# Substitutions in a nanobody against a DinB-like protein

The target is a DinB-like domain-containing protein from Paenibacillaceae.

Target sequence: MNKKELLLHEWDICYDKEDWFPPLCEALKGVTEAEADWRPEGAAANTIRETVRHLTFYKERSLKRLSGENPHYPDGLTNDDTFAAYGERVETWEEEAARLEHVHKAVRAALAELSEDDLERPLTKTTIALTVTSLVVHDAYHIGQIVQIRKLQGSWPARRSFD

Starting nanobody, numbered sequentially along the chain: EVQLVESGGGLVQPGGSLRLSCAASGFFFNVYWMSWVRQAPGKGLEWVAVIHPDGSETDYVDSVKGRFTISRDNAKKSLYLQMNSLRAEDTAVYYCARVYYFIPGYRGPKEDVRGQGTLVTVSS

Co-folded model of the target and the binder:
């Protein structure tokens, strides 16, 4: 069975393995503090920093759930709230990017230790395998938003001379 | 559920040695950077040492470089601090901490979980 290898491959293309879209490490490369906080016009537009916090939140939650931790969140917490600096207040952009990198790699290491049978275990309302698949799609979705923000602000491409 | 339990503190004379231990449970120990932080009487927290999940990289605050050695045993889910050539200014409560992120050479590690601590007193 190669389900784990497939999930690890998909996980890697989200962060540091180039495939059909820029991975997060490339999408965020060269982003400055000001660029991270630049807000596109629109009532519901998020910044790059807010989008990274959002990605980090769900990856951290998943890592903790995989280990059997039961992280507590305030009653009524919404998806939109996860774009804000919930729980942790004073972080630089470089620290936010490091948090994302750390949790992505920690999830990878945790997945690498799982058996094929473990992947079919329930995590909350769905299996571990399906949860990971959803996080992969979630990353691809928000990478597209990050790249678009960078195009709008004039900080893309960070690698136009890509050979 | 996440627990970090420190031990090995005590009273020691200047120039002496101690080895601190931390037993971890309730999380994937081997995927996290781990650190030791300390709090001297009447002072704030100061990070002391940090170690990579696989043990391959370490870093130390300048005041302890060459005297302290951080290590880990992932099979035993244990973190260690070997403290040699102890000085009075090393007197503090020492905490085992799980690191949330760390950027070598930029800032000290940021921790999300700390244990209860173990007291080290360096006194004549």
């Amino acid at each position: 069975m190669n389900k784990k290898e497939l999930l690890l491959h998909e996980w890697d293309i989200c962060y540091d393995k180039e495939d059909w879209f820029p991975p997060l490490c490339e999408a965020l490369k060269g982003v400055t503090e000001a660029e991270a906080d630049w807000r596109p016009e629109g009532a519901a537009a998020n910044t790059i920093r807010e989008t990274v916090r959002h990605l980090t939140f769900y990856k951290e939650r998943s890592l903790k759930r995989l280990s059997g931790e039961n992280p507590h969140y305030p009653d009524g917490l919404t998806n939109d709230d996860t774009f804000a600096a919930y729980g942790e207040r004073v972080e630089t952009w470089e620290e936010e990017a490091a948090r994302l990198e750390h949790v992505h790699k920690a999830v990878r290491a945790a997945l690498a230790e799982l058996s094929e049978d473990d992947l079919e275990r329930p995590l909350t309302k769905t299996t571990i395998a399906l949860t990971v698949t959803s996080l992969v799609v979630h990353d691809a979705y928000h990478i597209g938003q990050i790249v678009q923000i960078r195009k709008l602000q004039g900080s893309w491409p960070a690698r136009r001379s890509f050979d | 559920e996440v627990q970090l339990v420190e031990s090995g503190g005590g009273l020691v004379q200047p120039g002496g040695s101690l080895r601190l231990s931390c037993a971890a449970s309730g999380f994937f120990f081997n995927v996290y950077w781990m650190s030791w932080v300390r709090q001297a009487p009447g002072k704030g927290l100061e990070w002391v040492a940090v170690i990579h999940p696989d043990g391959s990289e370490t870093d130390y605050v300048d005041s302890v470089k060459g005297r302290f050695t951080i290590s880990r045993d992932n099979a035993k889910k244990s973190l260690y601090l070997q403290m040699n050539s102890l000085r009075a200014e090393d007197t503090a409560v020492y905490y085992c901490a799980r690191v949330y992120y760390f950027i070598p050479g930029y800032r000290g590690p940021k921790e999300d979980v700390r244990g209860q601590g173990t007291l080290v007193t360096v006194s004549s």

All structures and binding effects here are computed predictions rather than experimental measurements.

## 1. Phe28→Thr

Does Phe28→Thr make the starting nanobody a better binder?

No, it is predicted to be far poorer. In the binder's CDR1, Phe28 rests against target helix residues Leu66, Ser67 and Ala110, whereas the variant has no reliable placement. Small, polar threonine probably covers this patch poorly. The start remains the incumbent, the best design so far.

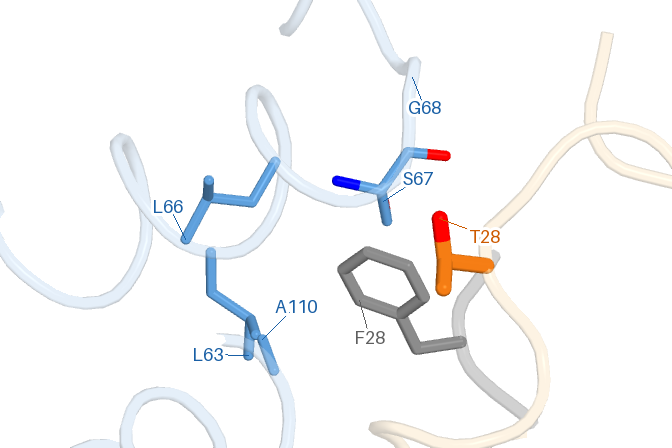
Phe28→Thr near target Leu66, Ser67 and Ala110, with the old side chain gray, the new one orange and target residues blue. Here and below, any dashes link polar atoms that lie close in one sampled model; the discussion ignores those that don't recur across predictions.

## 2. Tyr100→Phe and Lys110→Leu

Where does this CDR3 variant land relative to the incumbent?

Below it in predicted binding. Binder Tyr100 hydrogen-bonds to target Glu60 and lies against Glu88 and Arg99, while binder Lys110 has no stable partner. Losing the tyrosine hydroxyl may be the cost, but the new contacts are uncertain and neither substitution is tested alone.

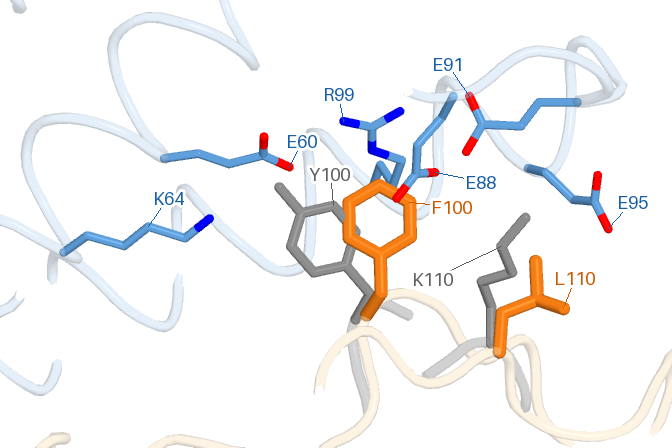
Tyr100→Phe and Lys110→Leu overlaid on the incumbent's pose, near target Glu60, Glu91 and Arg99.

## 3. Arg98→Asn and Ile103→Asn

Would these two asparagines leave binding unaffected?

No, predicted binding drops sharply. In CDR3, Arg98 forms a salt bridge with target Glu69, and Ile103 lies along the target's helical Glu94, Glu95 and Ala98. The variant cannot be placed confidently. Asparagine supplies neither the charge nor the nonpolar surface, so either loss could matter.

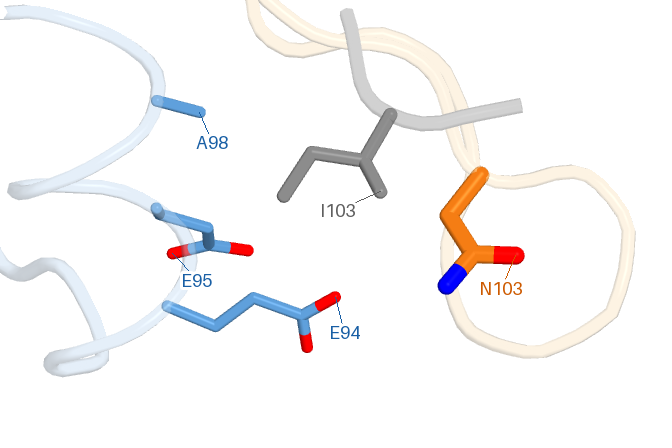
Ile103→Asn beside target Glu94, Glu95 and Ala98.

## 4. Phe28→Ile, Tyr100→Phe and Lys110→Leu

Does this combination improve affinity?

No, computed affinity falls steeply, and the binding geometry is uncertain. This is variant 2 plus Phe28→Ile, and it fares worse. In this background, branched isoleucine therefore seems a poor replacement for the ring against target Leu66, Ser67 and Ala110.

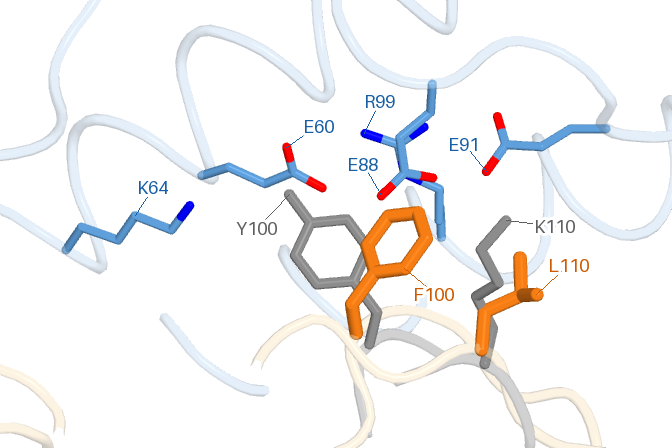
Tyr100→Phe and Lys110→Leu superimposed on the incumbent's pose, near target Glu60, Glu88 and Glu91.

## 5. Arg98→Lys

Does Arg98→Lys hurt binding?

Yes, modelled binding suffers. Binder Arg98 pairs with target Glu69 while sitting near the target's positive Lys64. Lysine keeps the charge but yields no dependable pose, suggesting that arginine's reach or its broad hydrogen-bonding tip also matters.

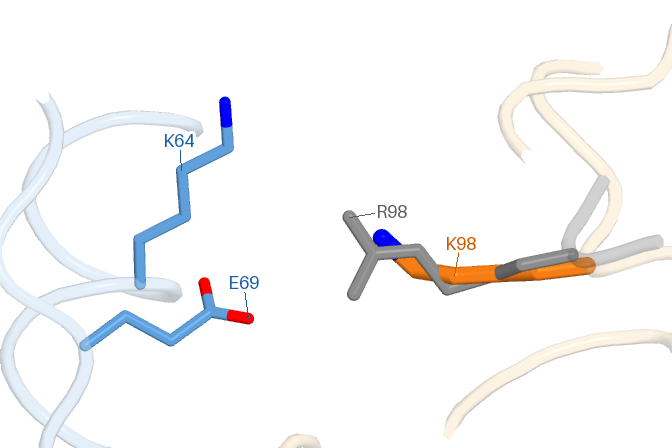
Arg98→Lys with target Lys64 and Glu69.

## 6. Trp33→Thr and Ile103→Phe

How does this pair compare with the incumbent?

It is predicted to underperform by a wide margin. Binder Trp33 only grazes target His102, while binder Ile103 fits against target Glu94, Glu95 and Ala98. Phenylalanine might crowd that helix, or threonine might leave the binder's loops less supported. Without a trustworthy pose, the cause stays open.

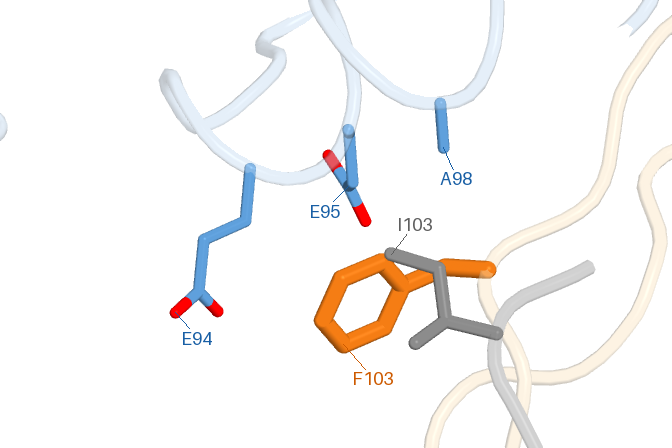
Ile103→Phe beside target Glu94, Glu95 and Ala98.

## 7. Val31→Tyr

Is the Val31→Tyr version a better binder?

No, it is expected to be much poorer. Val31 in CDR1 meets target Ala106 and Ala109, and no convincing complex emerges with tyrosine. The alanines probably let the helix approach too closely to leave room for a large ring.

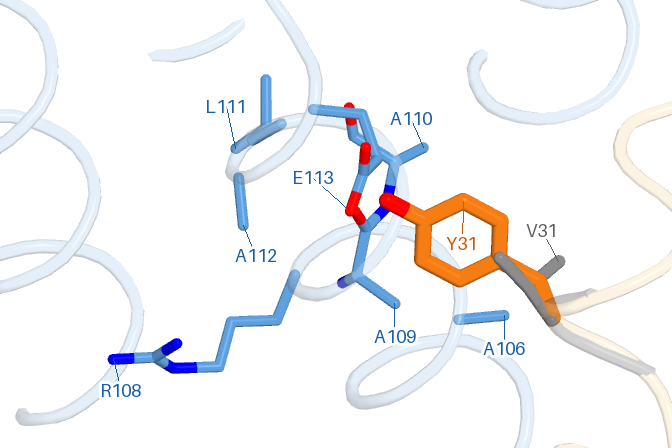
Val31→Tyr overlaid on the incumbent's pose, near target Ala106, Ala109 and Ala110.

## 8. Phe28→Leu

Where does Phe28→Leu land relative to the incumbent?

Above it in predicted binding. Leucine keeps the contacts with target Ser67 and Ala110 but gives up Leu66. Binder Val31 now also reaches target Ala110, while binder Arg107 loses its packing against target Glu95. A smaller side chain that is still hydrophobic may let CDR1 settle more comfortably. This variant becomes the incumbent.

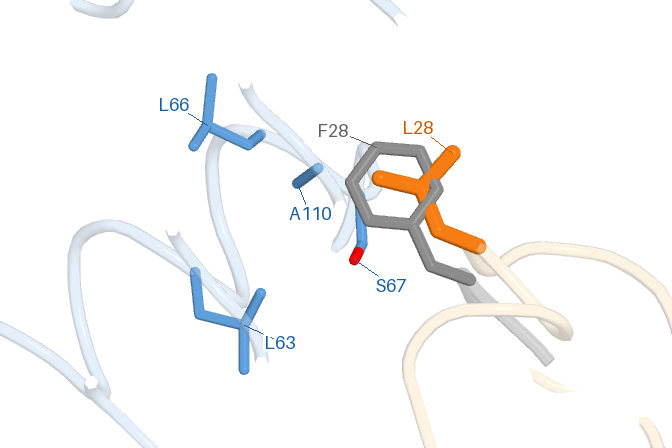
Phe28→Leu among target Leu66, Ser67 and Ala110.

## 9. Leu28→Ile, Trp33→Phe and Lys110→Leu

Is binding unaffected by these three substitutions?

No, predicted binding rises. Binder Ile28 loses target Ala110 but stays against Ser67 and adds a backbone hydrogen bond to it. Binder Phe33 touches target His102, as tryptophan does in the incumbent. Where lysine has no lasting contact, binder Leu110 leans on target loop residues Arg89 and Glu91, plausibly along their hydrocarbon stems.

Nearby, binder Arg107 gains a hydrogen bond to the backbone of target Val90, despite approaching positive Arg89, and the backbone of binder Gly108 bonds to that arginine. Engaging this loop may explain the gain, though no substitution is isolated. All three carry forward.

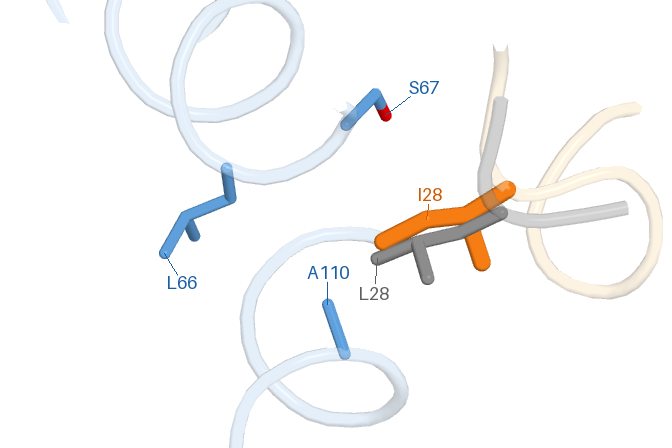
Leu28→Ile near target Leu66, Ser67 and Ala110.

## 10. Gly26→Ser and Ile28→Leu

Do these CDR1 substitutions improve affinity?

Yes, computed affinity improves. Binder Leu28 regains target Ala110 and keeps the backbone bond to Ser67. Binder Ser26, like glycine, only brushes target Ser67 and Glu69. In CDR3, Tyr101 gains a hydrogen bond to target Glu95, and Tyr106 gains contact with target Glu94. Leucine's fit is a plausible cause, but serine may contribute. Both join the incumbent.

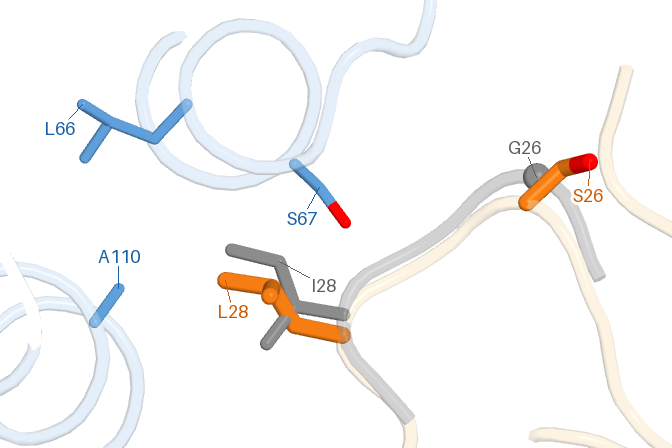
Ile28→Leu and Gly26→Ser with target Leu66, Ser67 and Ala110.

## 11. Arg107→Ala

Does Arg107→Ala hurt binding?

Yes, predicted binding weakens. Arg107 in CDR3 forms a salt bridge with target Glu95, bonds to the Val90 backbone and lies against Arg89. Alanine holds none of these, and a new contact between binder Tyr101 and target His102 does not compensate. Arginine's interactions apparently outweigh any repulsion from target Arg89.

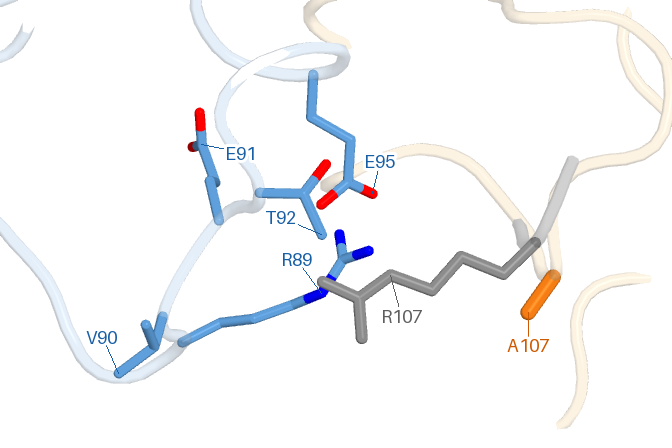
Arg107→Ala beside target Arg89, Val90 and Glu95.

## 12. Val31→Leu

How does Val31→Leu compare with the incumbent?

It is predicted to fall far short. Valine sits against target Ala106 and Ala109, whereas the leucine variant finds no clear placement. Both leucine and tyrosine fare badly here, which points to a size limit that hydrophobicity cannot overcome.

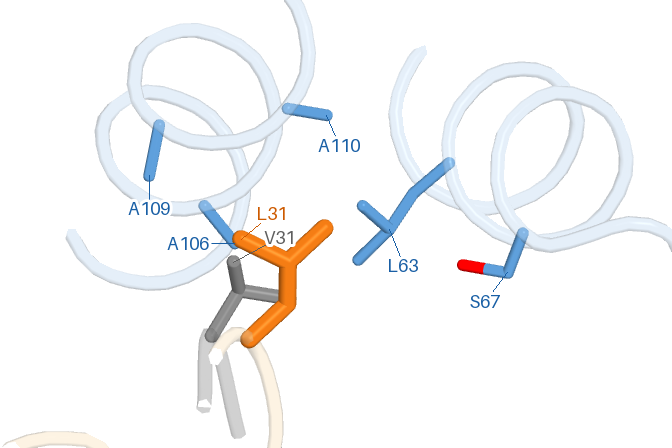
Val31→Leu facing target Ala106, Ala109 and Ala110.

## 13. Pro109→Trp

Is the Pro109→Trp version a better binder?

No, it is modelled as poorer. Pro109 in CDR3 scarcely meets target Arg89, and tryptophan only skims Arg89 and Glu95. Contacts appear elsewhere, including a salt bridge from binder Arg107 to target Glu94. However, binder Tyr106 loses its hydrogen bond to target Thr92 and its packing against Glu94 and Glu95. Proline may hold the loop in a shape that seats Tyr106.

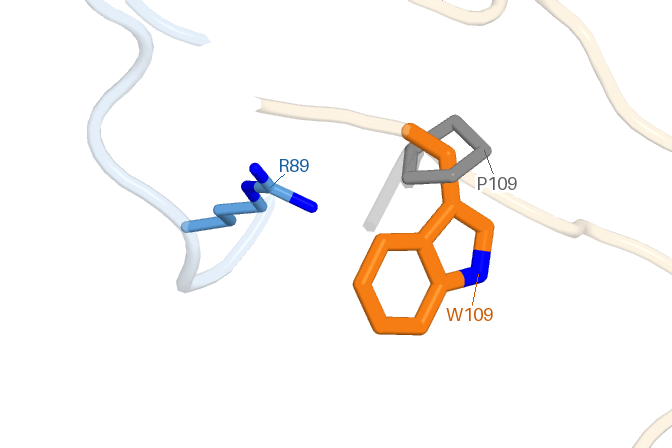
Pro109→Trp next to target Arg89.

## 14. Leu28→Ile, Tyr32→Asn and Arg98→His

Where does this triple variant land?

Far below the incumbent in predicted binding. It alters three binder contacts: Leu28 with target Ser67 and Ala110, Tyr32 with target Leu63, and Arg98 with target Glu69. Asparagine offers less packing surface, and mostly neutral histidine is a weak salt-bridge partner. The new pose is unreliable, and the effects cannot be separated.

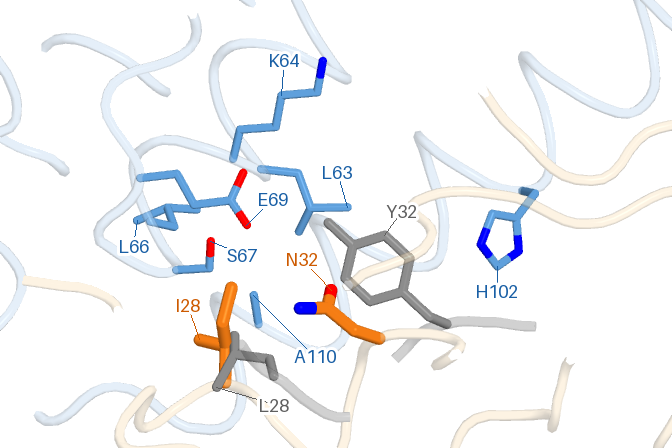
Leu28→Ile and Tyr32→Asn near target Leu63, Ser67 and Ala110.

## 15. Ser26→Gly, Leu28→Phe and Pro109→Leu

Would these substitutions leave binding unchanged?

No, expected binding drops greatly, with no well-defined complex. Binder Ser26 and Pro109 have little target contact, while Leu28 sits against target Ser67 and Ala110. Variant 8 suggests a cost for phenylalanine, and variant 13 a possible cost for losing proline, but their shares here are unknown.

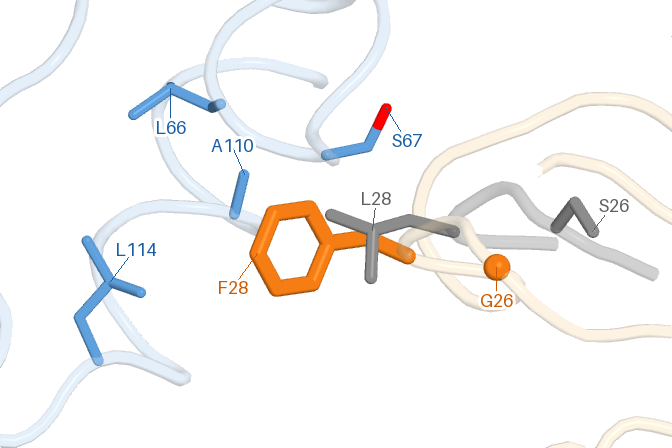
Leu28→Phe and Ser26→Gly near target Leu66, Ser67 and Ala110.

## What the predictions favor

Variant 10 is the best overall and is predicted to bind far better than the start. It carries Gly26→Ser, Phe28→Leu, Trp33→Phe and Lys110→Leu.

Final sequence: EVQLVESGGGLVQPGGSLRLSCAASSFLFNVYFMSWVRQAPGKGLEWVAVIHPDGSETDYVDSVKGRFTISRDNAKKSLYLQMNSLRAEDTAVYYCARVYYFIPGYRGPLEDVRGQGTLVTVSS

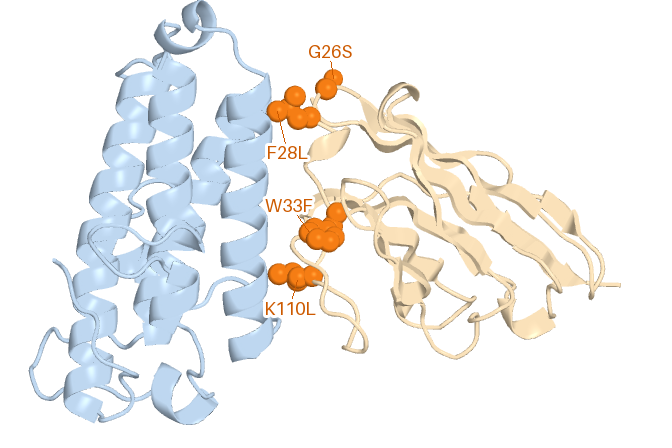
The final complex, with the target pale blue, the binder pale orange and side chains that differ from the start as orange spheres.

Against the target's helices, the predictions favor closely fitting hydrophobic side chains in CDR1: leucine at 28, compact valine at 31, and aromatic rings at 32 and 33 facing target Leu63 and His102.

In CDR3, they favor arginines at 98 and 107 for target Glu69 and Glu95, with Tyr100, Tyr101, Ile103 and Tyr106 covering the target surface from Glu94 to Arg99. Binder Gly108 and Leu110 engage the loop around target Arg89, and binder Asp112 pairs with target Lys64. Support for binder Ser26, Phe33 and Leu110 comes only from combined substitutions.

In the binder, the predictions argue against enlarging Val31, placing threonine or phenylalanine at 28, replacing either arginine (even with lysine at 98), and trading Pro109 for a bulky side chain.